# Minibinder mutants against Death on curing protein

The target is the Death on curing protein from Polynucleobacter.

Target sequence: MHFHLLDESDLVEIHDSVIGSHELQGLAVDKSLSGVLARLQNRINYGLMNDVFQYAACAGIFIAKAHCFNDANKRTAAAVVHLILLTHNYSPNFDNNDLGKWIVLVVNDALDEGQFAEFLRQTC

Starting binder: MSIKSVIRIFKKMVKAAKKNDEELKEVPEEIMEILKKNPPNPEEYEFYFKSFIRLFQLVLIFLKSK

Backbone model:
Amino acid sequence: MHFHLLDESDLVEIHDSVIGSHELQGLAVDKSLSGVLARLQNRINYGLMNDVFQYAACAGIFIAKAHCFNDANKRTAAAVVHLILLTHNYSPNFDNNDLGKWIVLVVNDALDEGQFAEFLRQTC
Amino acid sequence: MSIKSVIRIFKKMVKAAKKNDEELKEVPEEIMEILKKNPPNPEEYEFYFKSFIRLFQLVLIFLKSK
Repeated sequence: MHFHLLDESDLVEIHDSVIGSHELQGLAVDKSLSGVLARLQNRINYGLMNDVFQYAACAGIFIAKAHCFNDANKRTAAAVVHLILLTHNYSPNFDNNDLGKWIVLVVNDALDEGQFAEFLRQTC
Repeated sequence: MSIKSVIRIFKKMVKAAKKNDEELKEVPEEIMEILKKNPPNPEEYEFYFKSFIRLFQLVLIFLKSK
């Protein structure tokens, strides 16, 4: 199983694209993206990731919950999920509210990573 | 297609959406041009084009929601 990996510049570019000009830009004080990416890489190296939907779900959850950015963390997570799926040749068919609602539910621990991955799998 | 190429297309779509409605008409042409430079298999061309249009529509919703 080979995944196309994200780096810090990828996350910054995605975040800067989805944040509004009137929102608080940039990384939050004392936050970095290196920890989020390291956790994701560890899940790939030592965890069981059986498909790209598990990878996308994990990446989205980590980005949304880590709060590395001042604003637009959930939006950045949603865009990252979509872009991972596209890069791996899956065309997500989300309506305008579904992905955002699922990310909120996962951030609030109302859904787990496996349920989020299954949602992504069923919409592609 | 590489993650870098996908992000580049994404950036161009969002930049057009942030400016005004007139530039939204050019986004499909920009997506087509990028795909020509980094072609997937010819059989996948329509798949990528439709997929990026759908991503663009989702991004517009994100920008309008806040």

All structures here are computed, and every statement about binding rests on a predicted score for the interface, not on a measurement.

## Helix 1 and the C-terminal end

The mutant F10L, V14I, Y48D scores far below the starting design, which remains the baseline. Originally, binder F10 lies against target I14, S17, V18, A79 and L83, binder V14 touches S17, and Y48 hydrogen-bonds to target N89. The mutant has no reliable docked model, so its contacts are unknown. Leucine may fill the largely nonpolar site less well than the ring.

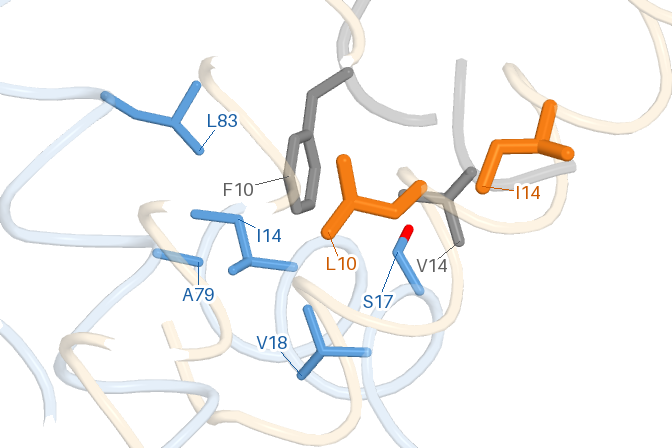
F10L and V14I laid onto the earlier pose near target I14, S17, V18, A79 and L83, with old side chains gray, new ones orange and target residues blue. In every panel, a dashed line is a polar contact in that particular model; the text goes by what most predictions agree on, which may be fewer bonds.

Together, E29K, I61W and K66F are predicted to boost binding, and they enter the baseline. Near the end of helix 3, W61 rests on target G100, whereas isoleucine met N96. In the tail, F66 reaches target R75, where lysine had no stable partner. Loop position 29 stays out of the interface. A glycine leaves room for a broad ring, and arginine offers a flat surface, so either new aromatic could contribute.

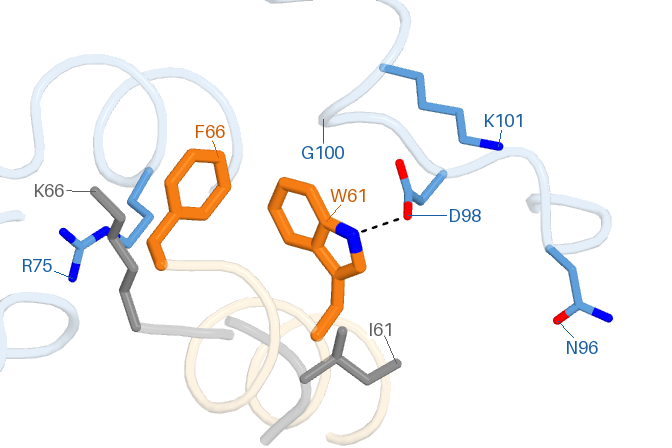
I61W and K66F with target R75, N96, G100 and K101.

With K4R, K11D and V14L, the binder is far inferior by the score, and the baseline stands. Binder K4 normally forms salt bridges to target D7 and D10 and a hydrogen bond to S9, while K11 pairs with target E13 and V14 touches S17. The mutant cannot be placed with confidence. Arginine keeps the charge at position 4, but aspartate at 11 may be repelled by E13.

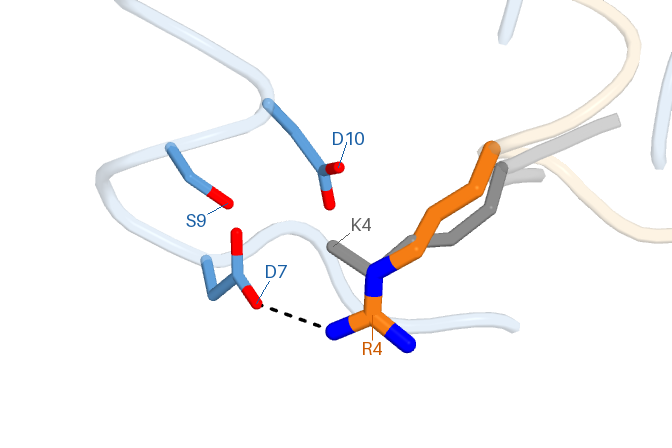
K4R beside target D7, S9 and D10.

## Helix 3 and the target surface around H82

Combining K18P, L55Y and F66Y is predicted to diminish binding, so none is kept. Proline loses binder K18's hydrogen bond to the backbone of target S17 and may distort helix 1. Y55 retains target H82 but trades L83 for A78 and A79, while Y66 moves from target R75 to V104. Binder S51 also loses its hydrogen bond to S91, suggesting that helix 3 sits differently.

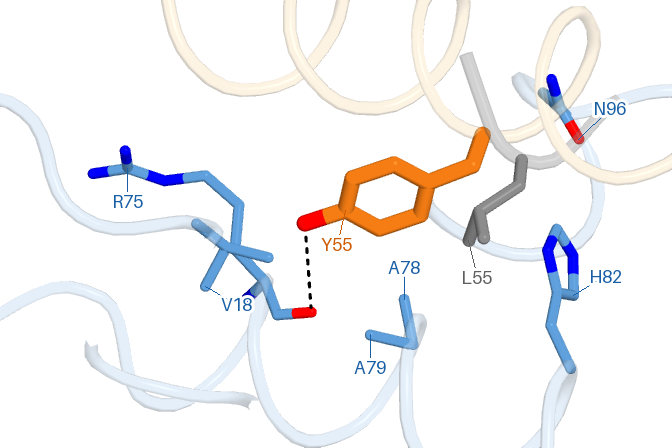
L55Y near target A78, A79 and H82, with the old binder laid onto the new pose.

The K18R, R54K, F62G mutant scores below the baseline and is set aside. R18 still bonds to the backbone of target S17 and adds I19. K54 keeps arginine's bond to the backbone of target P92 but gives up S91 and N93. F62 covered target V18, R75 and A78, whereas glycine only grazes R75. Losing that ring is a plausible cost, as is glycine's poor fit in a helix.

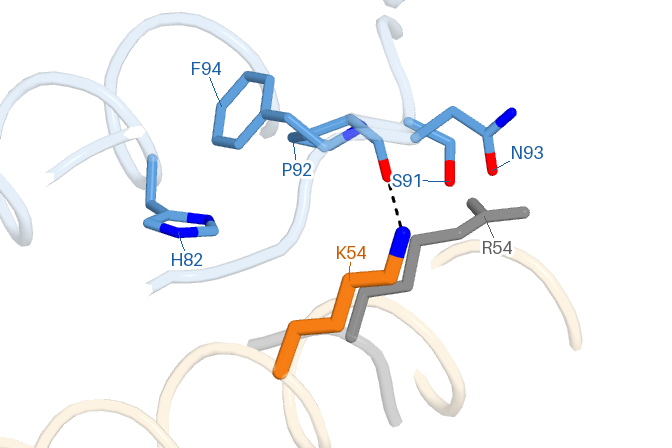
R54K with target S91, P92 and N93.

V14N, P39V and R54T make a binder that is superior by the score, and it becomes the baseline. N14 touches target S17 as valine did, and loop position 39 has no lasting contact either way. The short T54 exchanges arginine's hydrogen bonds to target S91 and P92 for contact with H82 and F94. Binder F47 and Y48 also settle against target L86. This nonpolar contact may outweigh the lost bonds, which were probably exposed to water.

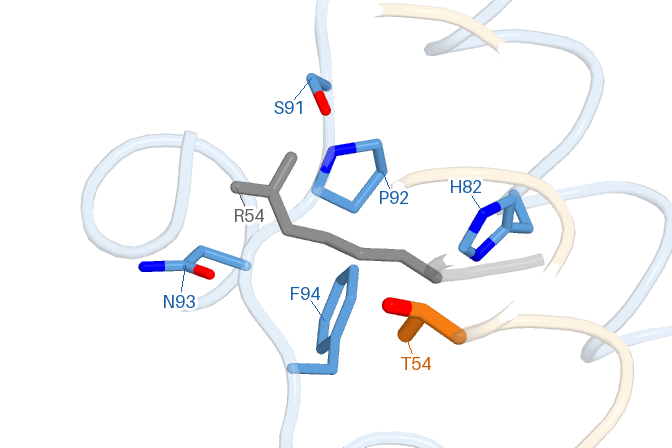
R54T among target H82, S91, P92 and F94.

Adding L55Y, L58A and L63R gives a mutant that scores below this baseline and is dropped. Y55 keeps target A79 and H82 but loses L83. L58 lay on target A78 and L99, while alanine only brushes H82 and N96. R63 lacks leucine's contact with target R75. Binder S51 loses its backbone hydrogen bond to H82 too, so the middle of helix 3 appears less snugly seated.

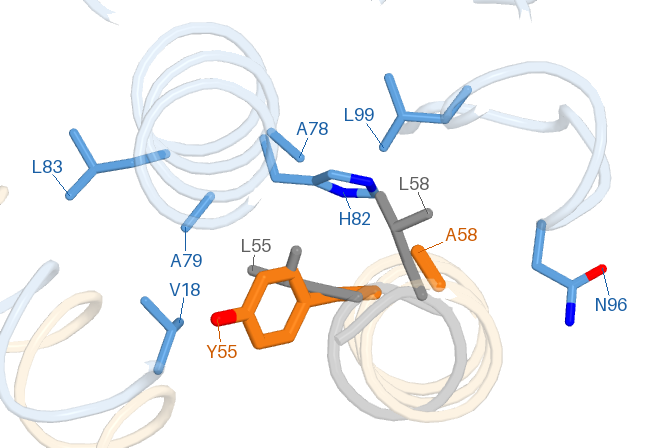
L55Y and L58A with target A78, A79, H82, L83 and L99.

## The faces of helices 1 and 3

F10R, K11A and K50N are predicted to diminish binding greatly, and the baseline is unchanged. No dependable pose emerges. Binder K11 and K50 only skim target S17 and N93 in the baseline, whereas F10 sits against S17, V18, A79 and L83. A charge in that mostly nonpolar site is the likeliest problem.

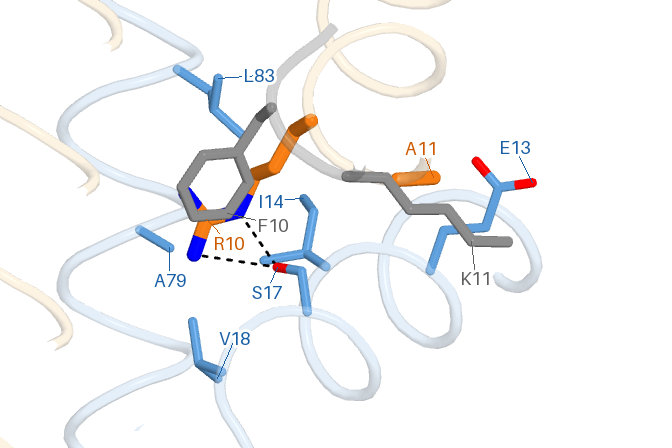
F10R and K11A near target E13, S17, V18, A79 and L83.

The mutant K4D, F52K, L55V also falls far below the baseline by the score and is discarded. Its docking is uncertain, leaving only the old contacts to reason from. Aspartate puts a negative charge where K4 paired with target D7 and D10. Lysine replaces a ring resting on target L86, and valine shortens the side chain that reached A79, H82 and L83. Any of these could hurt.

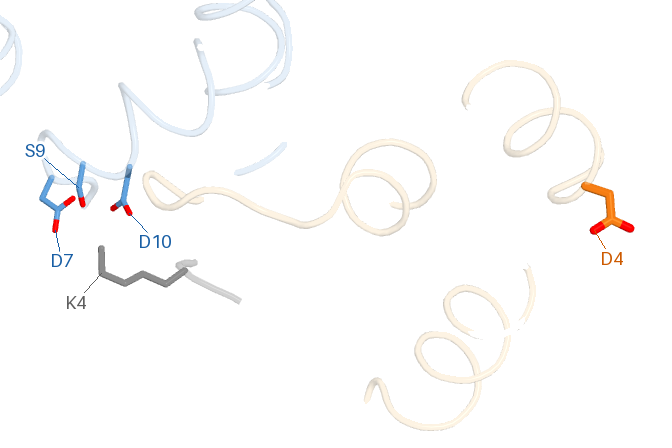
K4D laid onto the earlier pose beside target D7, S9 and D10.

## The patch around target L86

With N14I, F47W and F52L, the binder is inferior by the score, and the baseline holds. Binder I14 still touches target S17. W47 keeps target N89 and S91 but lacks phenylalanine's contacts with L86 and Y90. L52 scarcely reaches L86, and binder Y48 leaves it as well. Uncovering this hydrophobic target residue may account for the drop.

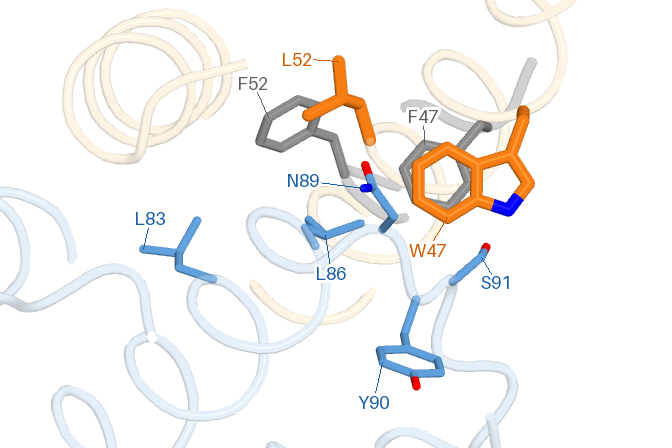
F47W and F52L around target L86, N89, Y90 and S91.

F47W, T54K and L63R are predicted to boost binding greatly, and all three join the baseline. This time, with F52 present, W47 spans target L86, N89, Y90 and S91, as phenylalanine did. K54 swaps threonine's contact with target H82 and F94 for a hydrogen bond to the F94 backbone. R63 leaves target R75 and finds no stable partner. Elsewhere, binder I3 gains I84 and K4 bonds to S9 again, though F10 loses A79 and L83.

The larger ring and the backbone bond may help, but the contacts do not fully explain a gain this large. Each of the three residues has also appeared in a lower-scoring mutant, so their value may depend on the accompanying changes.

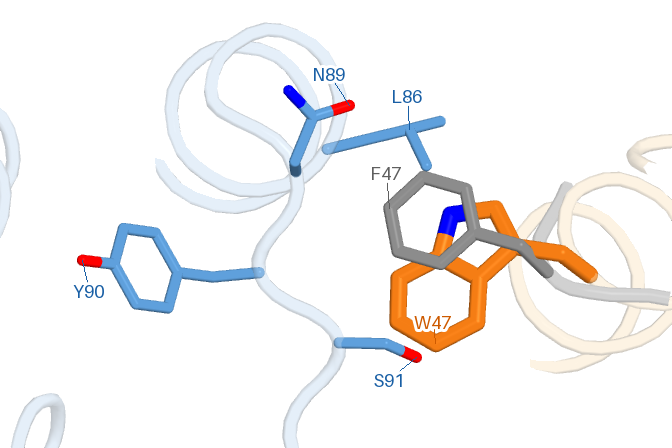
F47W against target L86, N89, Y90 and S91.

## The binder's N-terminus and the length of helix 3

The I3T, L55Y, L58A mutant scores far below the new baseline and is not adopted. Binder I3 nestles among target H4, L6, I84 and T87, while the smaller, more polar threonine makes only glancing contact. Y55 again loses target L83, and A58 gives up A78 and L99. Weakened hydrophobic contact on both helices could explain the size of the drop.

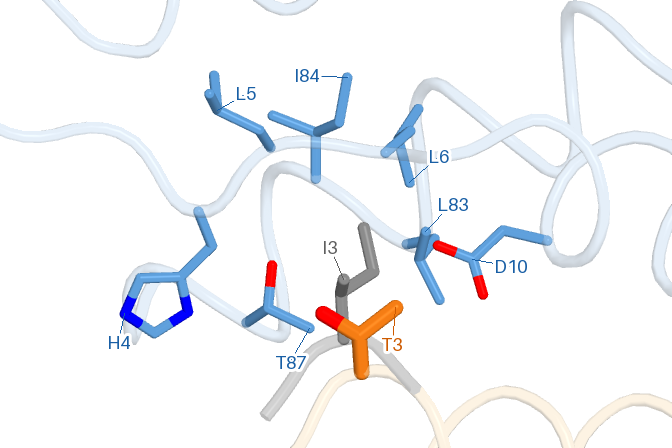
I3T among target H4, L6, I84 and T87.

I3T, S51E and L55Y are likewise predicted to diminish binding sharply, leaving the baseline in place. T3 again hardly engages the target. Binder S51 hydrogen-bonded to target H82 through both backbone and side chain; E51 bonds to S91 instead, while staying on L86. Y55 keeps target A79 but leaves H82 and L83 and bonds to S17, and binder F10 loses S17 and V18. The new hydrogen bonds apparently do not repay these losses.

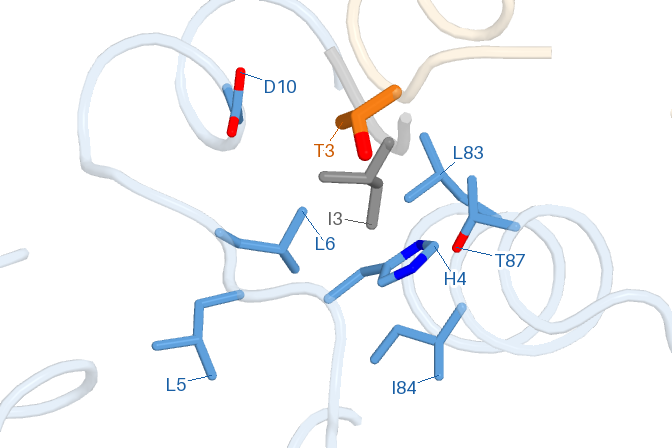
I3T near target H4, L6, L83, I84 and T87.

A mutant carrying E23H, K54D and W61S is inferior by the score and goes no further. H23 loses the loop's contact with target G20. D54 loses the bond to the target F94 backbone, consistent with a carboxylate being unable to donate a hydrogen bond. W61 lay across target N97, G100 and K101, and serine holds none of them. All three positions lose contact, so the cost cannot be assigned to one.

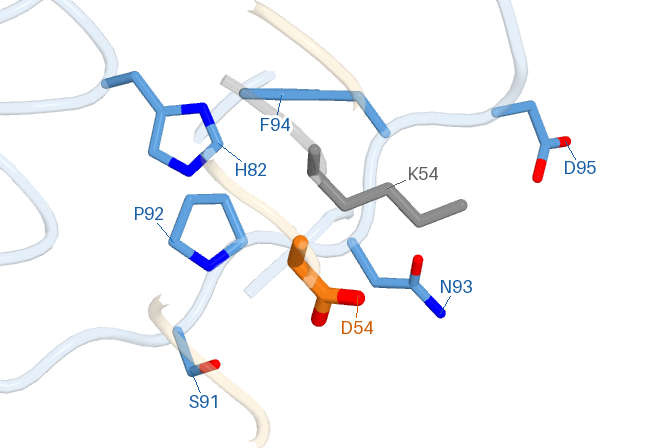
K54D near target H82, S91, P92, N93 and F94.

Together, L55Y, L58A and L60V score far below the baseline and are rejected. Here Y55 keeps leucine's partners, target A79, H82 and L83, and position 60 is out of contact before and after. A58, however, loses target A78 and L99, and binder S51 loses its bonds to H82. Tyrosine may be too bulky to let the helix sit close, even when it reaches the same residues.

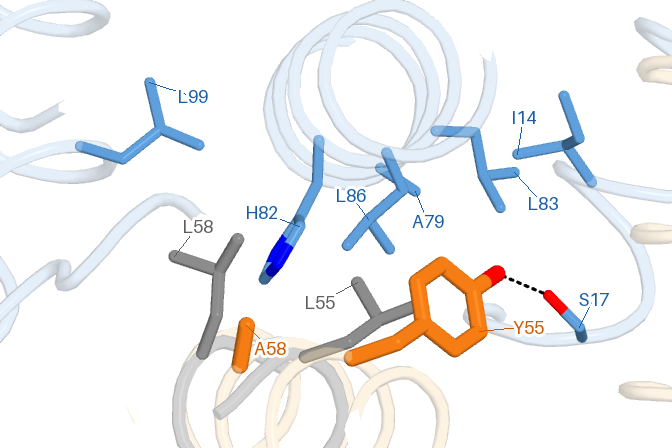
L55Y and L58A with target A79, H82, L83 and L99.

I3T, F10A and L55Y leave the binder far inferior by the score, and the baseline is retained. T3 only grazes target H4 and T87, and A10 loses the ring's hold on S17 and V18. The pose shifts, with binder K4 losing target S9 and D10. Y55 adds target L86 to its contacts, but this seemingly cannot compensate for trimming helix 1.

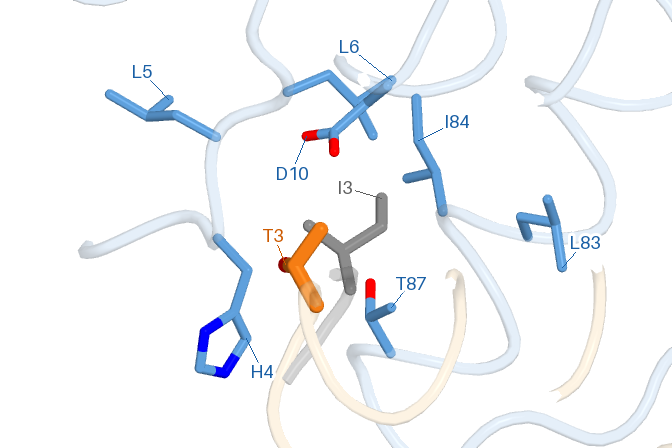
I3T beside target H4, L6, I84 and T87.

## What the target favors

The best design is the baseline established by F47W, T54K and L63R. It scores far above the start and has a confidently predicted interface. Relative to the start, it carries V14N, E29K, P39V, F47W, R54K, I61W, L63R and K66F.

Final binder: MSIKSVIRIFKKMNKAAKKNDEELKEVPKEIMEILKKNVPNPEEYEWYFKSFIKLFQLVLWFRKSF

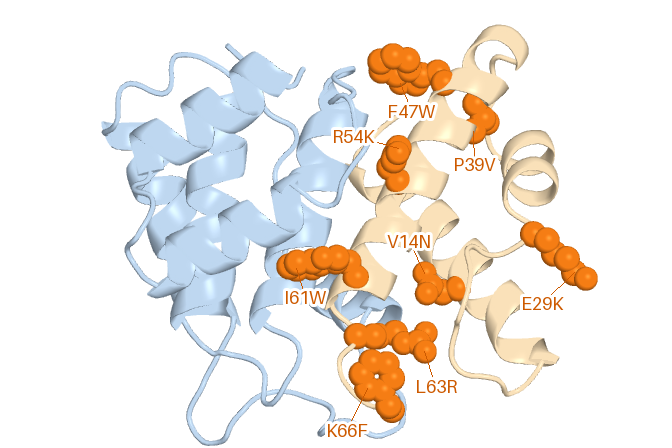
The final complex, with the target pale blue, the binder pale orange and side chains that differ from the start as orange spheres.

Every mutant combines several mutations, so preferences at single positions are inferences. On helix 1, the predictions favor a hydrophobic I3 against target L6 and I84, I7 against target I14, and an aromatic F10 against S17 and V18. They also favor a positive K4 facing the acidic D7 and D10.

On helix 3, they favor the aromatics W47, Y48 and F52 around target L86, a small S51 bonding to H82, and K54 donating a hydrogen bond to the F94 backbone. Leucines suit position 55, against target A79, H82 and L83, and position 58, against A78 and L99. Large rings suit 61 and 62, covering the target around G100 and R75.

The predictions argue against acidic residues at binder positions 4, 11, 51 and 54, positive charges at 10 and 52, and smaller side chains at 3, 10, 52, 58, 61 and 62. Extra bulk is not always favored either: every mutant with tyrosine at 55 scores below its baseline.